# Mutating an antibody Fv against a DUF1364 protein

Target, a DUF1364 domain-containing protein from Pseudomonadota: MAKIVCKKARNSARGEDCTFNILEVCNFNSETTVLCHLPDGAKGMGMKSCDLTSAAYGCSSCHDVVDGRVYDDKYQEHSEWYMRRAQTRTLRRMIVIGVVKFG

Starting Fv: VH: QVQLVQSGAEVKKPGASVKVSCKASGYTFTDKSANWMRQAPGQGLEWMGWILARGGTTTYADKFQGRVTFTLDTSISTAYMELSRLRSDDTAVYYCARHSDNDNYYLLYWGQGTLVTVSS VL: DVVMTQSPLSLPVTLGQPASISCRSSQSLLSGQGDNRLHWYLQKPGQSPQLLIYLASNRESGVPDRFSGSGSGTDFTLKISRVEAEDVGVYYCMQQLGRYITFGQGTKLEIK

Folding the sequences together gives this model.
Amino acid sequence: MAKIVCKKARNSARGEDCTFNILEVCNFNSETTVLCHLPDGAKGMGMKSCDLTSAAYGCSSCHDVVDGRVYDDKYQEHSEWYMRRAQTRTLRRMIVIGVVKFG
Amino acid sequence: QVQLVQSGAEVKKPGASVKVSCKASGYTFTDKSANWMRQAPGQGLEWMGWILARGGTTTYADKFQGRVTFTLDTSISTAYMELSRLRSDDTAVYYCARHSDNDNYYLLYWGQGTLVTVSS
Amino acid sequence: DVVMTQSPLSLPVTLGQPASISCRSSQSLLSGQGDNRLHWYLQKPGQSPQLLIYLASNRESGVPDRFSGSGSGTDFTLKISRVEAEDVGVYYCMQQLGRYITFGQGTKLEIK
């Protein structure tokens, strides 16, 4: 499957709120926000990350946890919930700010 | 039942440092963020910054950057605030507070306050 | 650099009458997620501040229902439907939209 890449989506992240807000991890520093690529857990292993379908705005601290560079037990226990919330929040925000349009 | 208990009042001379402690008790979580505020006599609340236990992130209000240091000792559930190069206008009651457990959006638990008096 | 401005700064009120406190921010407190990150605290004489209202309109557990919060964006209001003697103190609005917290100047409520 070809990777979906959108530079407008990647460039939109700086200054936006973190969408993970992992308890006691999130630093609330919007200057650190990047577009975090997430595994597509519903389809299994081998799927490539996509800028629009499998991504979420995350601050530096949450990003480290989501990427597995830093272990956090609350995230591990609830990771699918955090990821789904982050994807939904990010898509809604991208629509609001015009990164994604319909019609 | 969560209680934040701060160290006792301090009298300091200009140029000294002060270290205020804030111990958490009576609740189930052990390593949480700490926020520090102060309130000069007759004045409003002023936020000084916060420290997160997870990830070690520290944020200082610009006014205090370079003069204040926050630390945590999670083994005894205690946060510390150290303010250096004290001036007479640092005379205030200093408070610690913790965010709520659910969203980290608001300060729910407050210490009793620590009066620091800076005088010649 | 979010500046929080309260009015009035002094609020004498007759016991049993309503009271209203305004809080205005220099920028919108509506987060990218649609919540307003504005909170209200009461500091009774000789005590630490205590939370009354979180996220603009939600009462904290144990806060009487005569307290209510409203508003969105830059303009917020705390209302007390019937002031009681125990409501005396200084009321603060507080924002935490990002990594910095700022408080309003405080509104001192007194019984006339």

The site centred on a target loop running from Asp17 to Asn29. Within it, target Glu24 met VH Lys32, Ser33 and Arg54, while target Phe28 lay against VH Trp50, VH Tyr105 and VL Arg99. To either side, VH reached target Asp72 and Asp73, and VL reached target Arg89.

All structures and binding effects described here were predicted by computation, and none was measured at the bench. Numbering is sequential along each chain. Binder residues are marked VH or VL, and their contact partners belong to the target.

## Round 1

VH arginine 54 was mutated to histidine, VH asparagine 104 to glutamate and VL serine 31 to arginine. VH Arg54 had rested on Glu24 and Val25 and formed salt bridges with Asp72 and Asp73. VH Asn104 had no stable partner, and VL Ser31 grazed Asp17.

The variant ranked far worse than the start and could not be placed reliably. A more negative VH may have suited this acidic surface poorly, though no single mutation could be blamed.

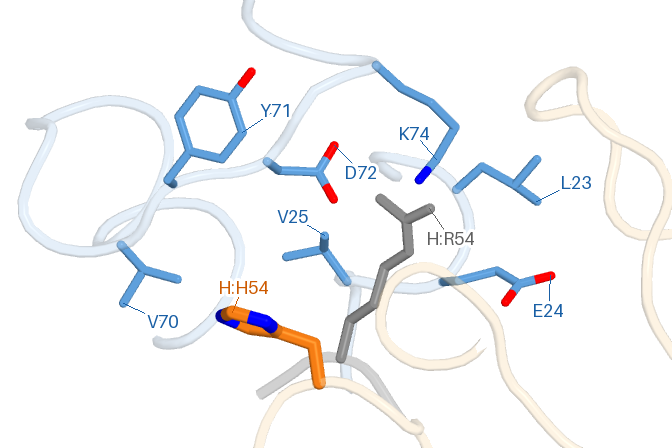
VH arginine 54 (gray) to histidine (orange), with target residues including Glu24, Val25 and Asp72 in blue. Here and below, any dashes link polar atoms that lie close in one sampled model; the description keeps to bonds found in a majority of the models.

## Round 2

This round changed VH lysine 32 to glycine, VL glycine 32 to methionine and VL arginine 37 to asparagine. The lysine had leaned on Glu24, the glycine backbone had hydrogen-bonded to Asp17, and the arginine had brushed Phe28.

It ranked far worse than the start. No dependable binding mode emerged. Removing one glycine and adding another could have altered both CDR1 loops, since glycine permits unusual backbone shapes.

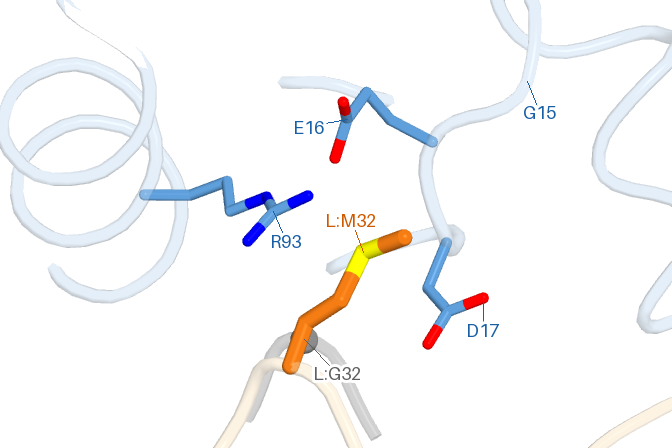
VL glycine 32 to methionine, near target Glu16, Asp17 and Arg93.

## Round 3

VH aspartate 101 went to tyrosine and VL serine 31 to lysine. The original residues had made only glancing contact, with Leu23 and Asp17 respectively.

The pair ranked far worse, leaving the start as the current lead. The modelled complex was uncertain, and the faint original contacts did not explain so large a drop.

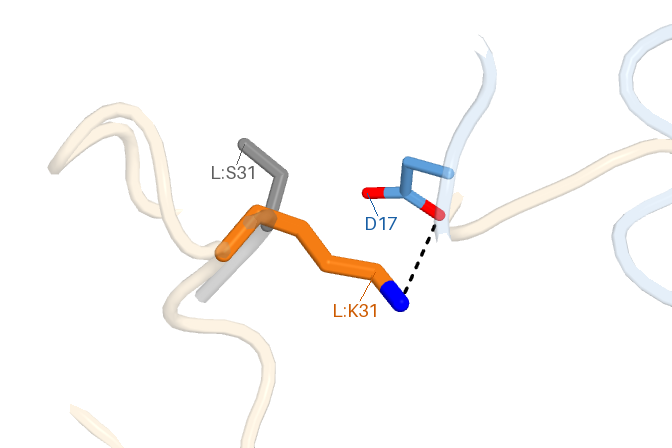
VL serine 31 to lysine, beside target Asp17.

## Round 4

The mutations were VH phenylalanine 29 to tyrosine in CDR-H1 and VL glutamine 33 to asparagine in CDR-L1. The phenylalanine had no lasting target contact, and the glutamine lay against Arg89.

This design ranked better and became the current lead. VH Tyr29 packed against Asp73 and Lys74 and hydrogen-bonded to Glu77. VL Asn33 kept Arg89 and added hydrogen bonds to Asn21 and the Cys18 backbone. The added hydroxyl and the shorter amide both appeared to find polar partners, so either could have helped.

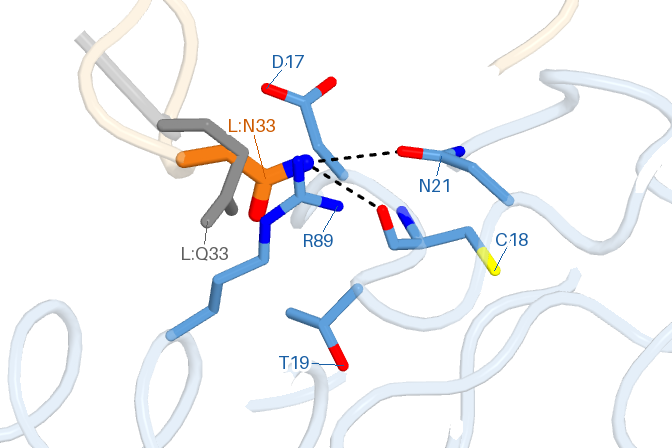
VL glutamine 33 to asparagine, with target Cys18, Asn21 and Arg89.

## Round 5

VH tyrosine 29 to phenylalanine was paired with VH serine 100 to isoleucine. The tyrosine had engaged Asp73, Lys74 and Glu77, whereas the serine only skimmed Leu23.

Against the current lead, the result ranked far worse. VH Phe29 held no steady contact, VH Ile100 still only skimmed Leu23, and VH Ser33 lost its backbone hydrogen bond to Glu24. The missing hydroxyl probably mattered, although the branched isoleucine may also have disturbed CDR-H3.

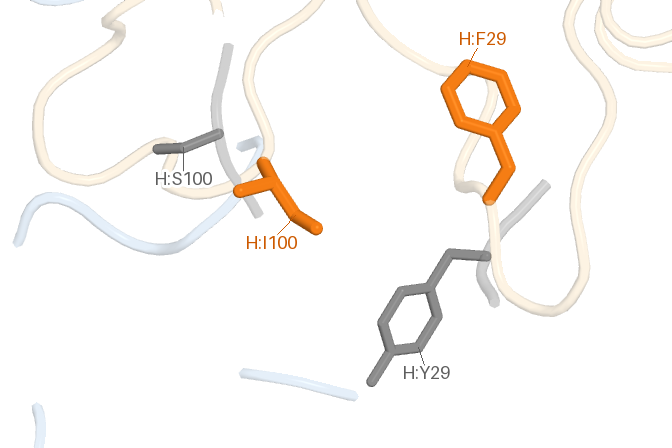
VH tyrosine 29 to phenylalanine and VH serine 100 to isoleucine, with the old binder laid onto the new pose.

## Round 6

VH tyrosine 29 was changed to tryptophan and VH aspartate 103 to asparagine. The tyrosine had its hydrogen bond to Glu77 and nearby packing, and the aspartate formed a salt bridge with Arg85.

The variant ranked far worse, with no trustworthy placement. Tryptophan is larger and lacks the hydroxyl, and asparagine lacks the charge, so two separate anchors may have been weakened together.

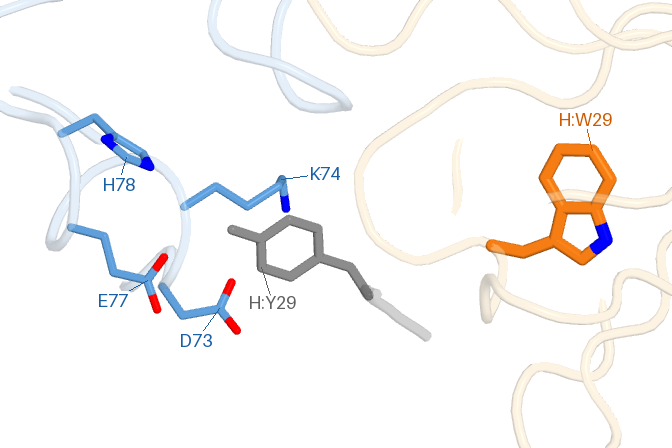
VH tyrosine 29 to tryptophan, laid onto the earlier design's pose beside target Asp73, Lys74, Glu77 and His78.

## Round 7

VH aspartate 103 to asparagine was combined with VL asparagine 33 to proline and VL arginine 37 to serine. VH Asp103 had paired with Arg85, and VL Asn33 had contacted Cys18, Asn21 and Arg89. VL Arg37 lightly touched Asn21 and Phe28.

This combination ranked far worse. The Fv sat differently, with VL Pro33 against His78, Trp81 and Tyr82, VH Asn103 against Glu24, and VL Ser37 without a partner. Losing the salt bridge and hydrogen bonds plausibly removed interactions that had set its orientation.

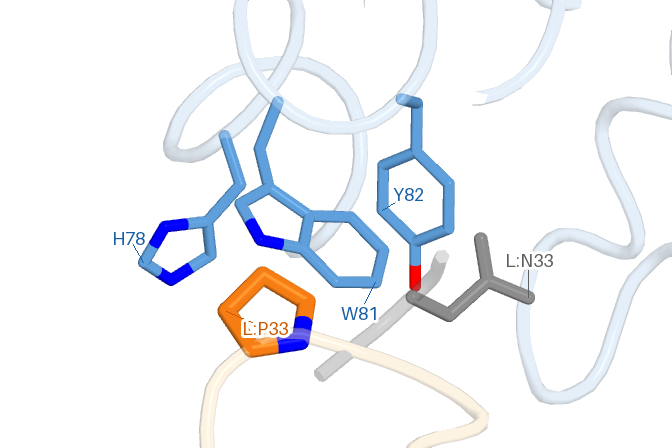
VL asparagine 33 to proline near target His78, Trp81 and Tyr82, with the old binder laid onto the new pose.

## Round 8

The round took VH serine 33 to glutamate, VH tyrosine 105 to glutamine and VL glycine 98 to leucine. The serine had hydrogen-bonded to Glu24 through both backbone and side chain. The tyrosine packed against Phe28, which the glycine just reached.

The design ranked far worse and yielded no clear pose. Likely causes included an acid placed beside Glu24 and the loss of aromatic packing around Phe28.

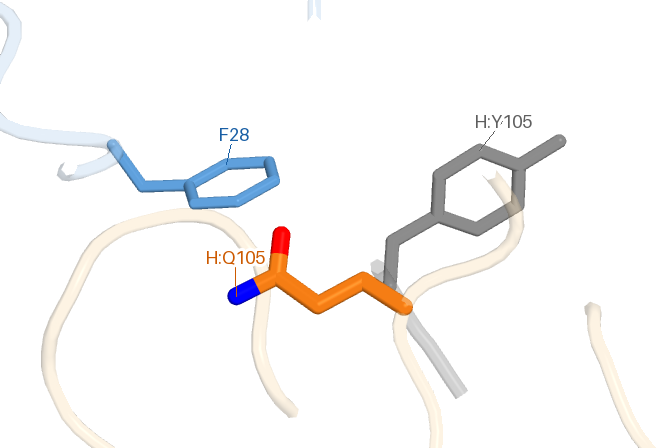
VH tyrosine 105 to glutamine, beside target Phe28.

## Round 9

VH tyrosine 29 went to valine and VH aspartate 101 to leucine. The former had contacted Asp73, Lys74 and Glu77, and the latter had grazed Leu23.

These mutations ranked worse than the current lead. VH Val29 scarcely reached Lys74, and VH Leu101 remained marginal at Leu23, though VH Lys32 gained a backbone hydrogen bond to Glu24. Valine was presumably too short and nonpolar to stand in for tyrosine.

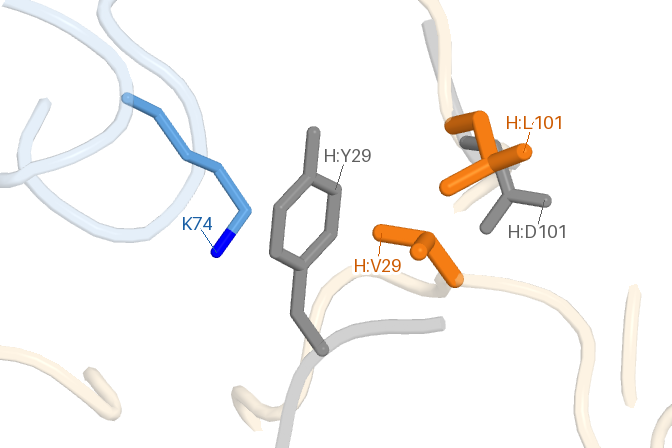
VH tyrosine 29 to valine and VH aspartate 101 to leucine, with target Lys74 and the old binder laid onto the new pose.

## Round 10

VH tyrosine 29 was mutated to asparagine, VH leucine 52 to proline and VH tyrosine 105 to serine. VH Tyr29 had held the patch around Glu77, VH Leu52 had covered Glu24, Val25 and Asn27, and VH Tyr105 had flanked Phe28.

The variant ranked worse. VH Asn29 and VH Ser105 made only faint contacts, VH Pro52 made no stable one, and VH Ser33 lost its backbone bond to Glu24. Reduced packing across these positions probably contributed.

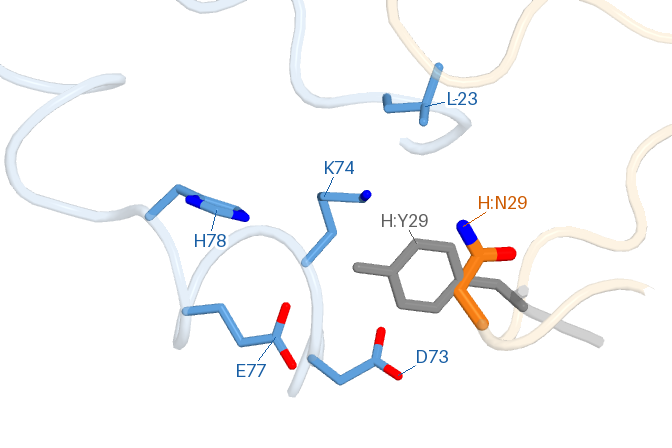
VH tyrosine 29 to asparagine, with target Leu23, Asp73, Lys74 and Glu77.

## Round 11

VH serine 33 to tyrosine was tried with VL asparagine 33 to leucine. The serine had hydrogen-bonded to Glu24, and the asparagine to Cys18 and Asn21 while resting on Arg89.

Together they ranked far worse, and the complex could not be modelled with confidence. A large ring at VH 33 may have crowded Glu24, but this round did not separate the two mutations.

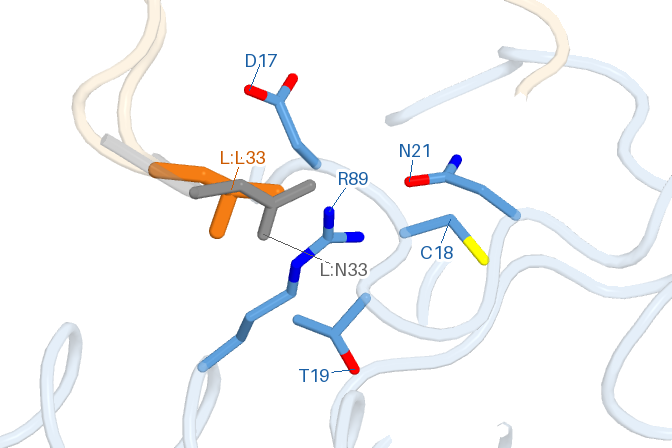
VL asparagine 33 to leucine, with target Cys18, Asn21 and Arg89.

## Round 12

The mutations were VH lysine 32 to histidine, VH serine 33 to lysine and VH arginine 54 to tyrosine. In the current lead, VH Lys32 brushed Glu24 and VH Ser33 bonded to it. VH Arg54 paired with Asp72 and hydrogen-bonded to the Tyr71 backbone, but lay near the similarly charged Lys74.

The design ranked far worse. Its position on the target was unresolved. Every larger residue tried at VH 33 had accompanied a steep fall, suggesting limited room there, although none was tested alone.

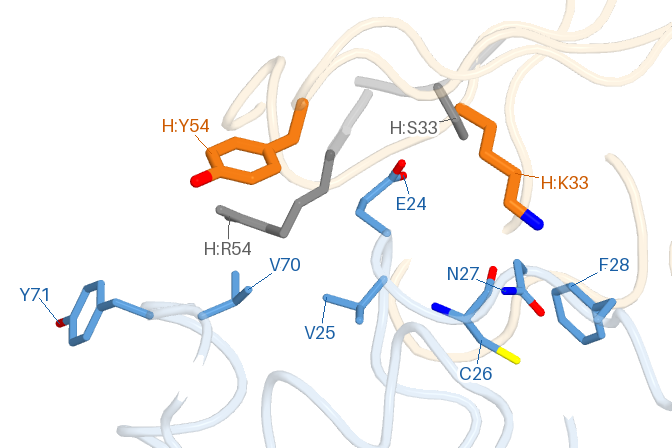
VH arginine 54 to tyrosine and VH serine 33 to lysine, laid onto the earlier design's pose near target Glu24, Val25, Val70 and Tyr71.

## Round 13

VH aspartate 31 was changed to leucine, VH aspartate 103 to glutamate and VL asparagine 33 to leucine. VH Asp31 had just reached Glu24, VH Asp103 had bridged to Arg85, and VL Asn33 had engaged Cys18, Asn21 and Arg89.

The variant ranked better, and all three mutations passed into the current lead. VL Leu33 packed against Asp17 and Arg89, while VH Leu31 only grazed Glu24 and VH Glu103 only grazed Arg85 and Arg89. Elsewhere, VH Lys32 gained a salt bridge with Asp72, and both its backbone and VH Tyr29 hydrogen-bonded to Glu24. Some contacts were lost, including the bond from VL Gly32 to Asp17.

The benefit may therefore have come indirectly, through a resettled CDR-H1. Leucine's acceptance at VL 33 also pointed to VH Tyr33 as the likelier problem in round 11.

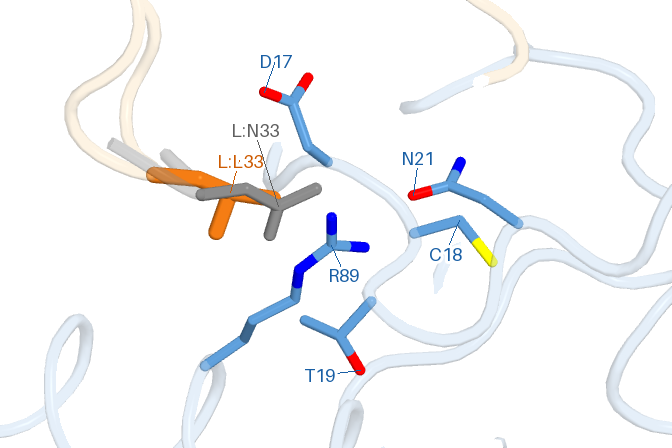
VL asparagine 33 to leucine, with target Asp17, Thr19 and Arg89.

## Round 14

VH tryptophan 50 went to serine and VL arginine 99 to asparagine. The tryptophan had lain against Asn27 and Phe28, and the arginine against Phe28 and Asn29.

Compared with the current lead, this ranked worse. VH Ser50 had no steady partner, and VL Asn99 kept only Phe28. VH Tyr29 regained Asp73, Lys74 and Glu77, which apparently did not offset the thinner packing around Phe28.

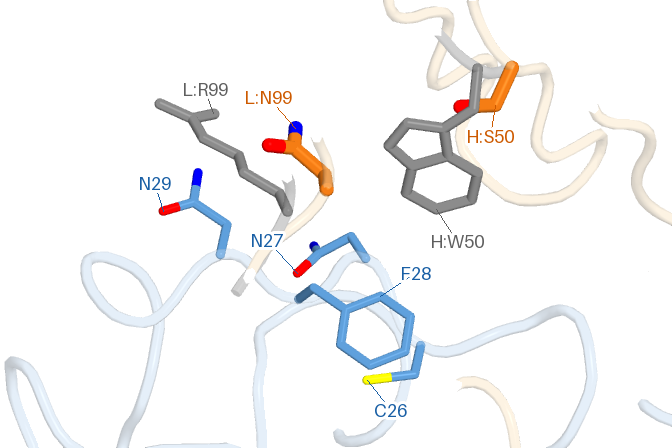
VL arginine 99 to asparagine and VH tryptophan 50 to serine, around target Asn27, Phe28 and Asn29.

## Round 15

This round changed VH arginine 54 to leucine and VH aspartate 101 to serine. By this stage the arginine lay against Val70 and formed a salt bridge with Asp64, while the aspartate still skimmed Leu23.

The pair ranked better and was carried forward as the current lead. VH Leu54 kept Val70, and VH Ser101 made a backbone hydrogen bond to Lys74. VH Tyr29 left Glu24 for Asp73, Lys74 and Glu77, and VH Ser33 lost its side-chain bond to Glu24. The arginine's salt bridge seemed dispensable here, with leucine a reasonable match for nonpolar Val70, but either mutation could have driven the gain.

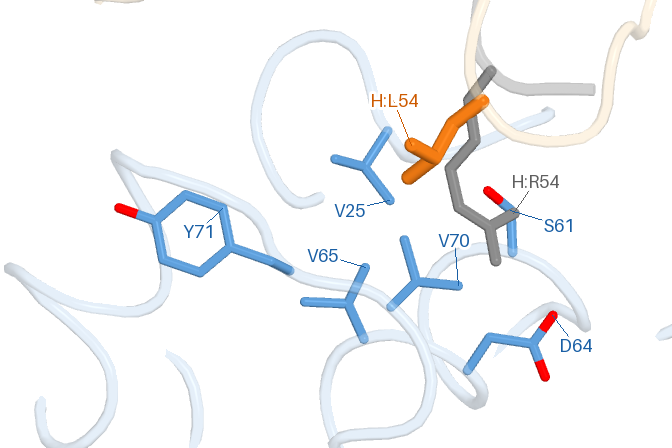
VH arginine 54 to leucine, near target Val25, Asp64 and Val70.

## Round 16

VH leucine 54 to histidine came with VH histidine 99 to tryptophan. The leucine had rested on Val70, and VH His99 had lightly touched Glu24.

The variant ranked about the same, so the current lead stayed. VH His54 contacted Ser61, Asp64 and Val70 and hydrogen-bonded to Asp64, while VH Trp99 brushed Leu23 and Glu24. VH Lys32 and VH Ser33 lost their backbone bonds to Glu24, perhaps cancelling the gains.

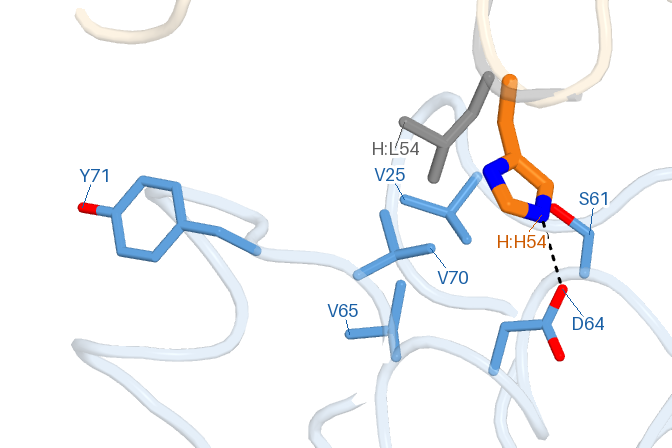
VH leucine 54 to histidine, near target Ser61, Asp64 and Val70.

## Round 17

VH histidine 99 to tryptophan was paired with VL leucine 33 to asparagine. The histidine had grazed Glu24, and the leucine had covered Asp17, Thr19 and Arg89.

This design ranked roughly level with the current lead and was not adopted. VL Asn33 hydrogen-bonded to Asn21 and the Cys18 backbone, and VL Asp35 gained a salt bridge with Arg89. VH Trp99 stayed peripheral, and the same backbone bonds to Glu24 disappeared. That repeated loss suggested an effect of the tryptophan, possibly balanced by the new polar contacts.

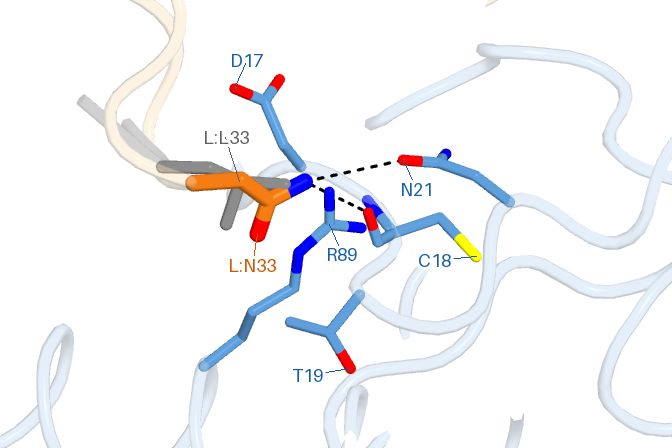
VL leucine 33 to asparagine, with target Cys18, Thr19, Asn21 and Arg89.

## The best design and the target's preferences

The best design came from round 15: VH: QVQLVQSGAEVKKPGASVKVSCKASGYTYTLKSANWMRQAPGQGLEWMGWILALGGTTTYADKFQGRVTFTLDTSISTAYMELSRLRSDDTAVYYCARHSSNENYYLLYWGQGTLVTVSS VL: DVVMTQSPLSLPVTLGQPASISCRSSQSLLSGLGDNRLHWYLQKPGQSPQLLIYLASNRESGVPDRFSGSGSGTDFTLKISRVEAEDVGVYYCMQQLGRYITFGQGTKLEIK

It ranked far better than the start and had a confidently predicted interface. It carried VH Tyr29 from round 4, VH Leu31, VH Glu103 and VL Leu33 from round 13, and VH Leu54 and VH Ser101 from round 15.

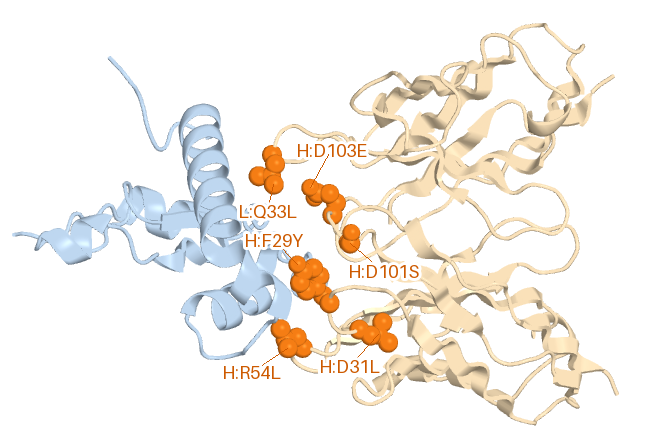
The final complex, with the target pale blue, the binder pale orange and side chains that differ from the start as orange spheres.

The predictions favored a binder that gripped the target loop at both Glu24 and Phe28. In the final model, Glu24 was held by the backbones of VH Lys32 and the small VH Ser33, and by a salt bridge from VH Arg98. Phe28 was surrounded by the large side chains of VH Trp50, VH Tyr105 and VL Arg99. VH Leu52 packed along the same loop, and VH Asn104 hydrogen-bonded to its backbone.

Around that core, the predictions favored tyrosine at VH 29 for Glu77 and His78, lysine at VH 32 for Asp72 and Asp73, and an acid at VH 103 for Arg85. There was more latitude at VH 54, where leucine or histidine served beside Val70, and at VL 33, where leucine or asparagine served beside Arg89.

Because mutations always came in groups, these preferences remain inferences. For predicted binding, the changes to avoid were enlarging VH Ser33, replacing VH Tyr29, neutralizing VH 103 and shrinking the side chains around target Phe28.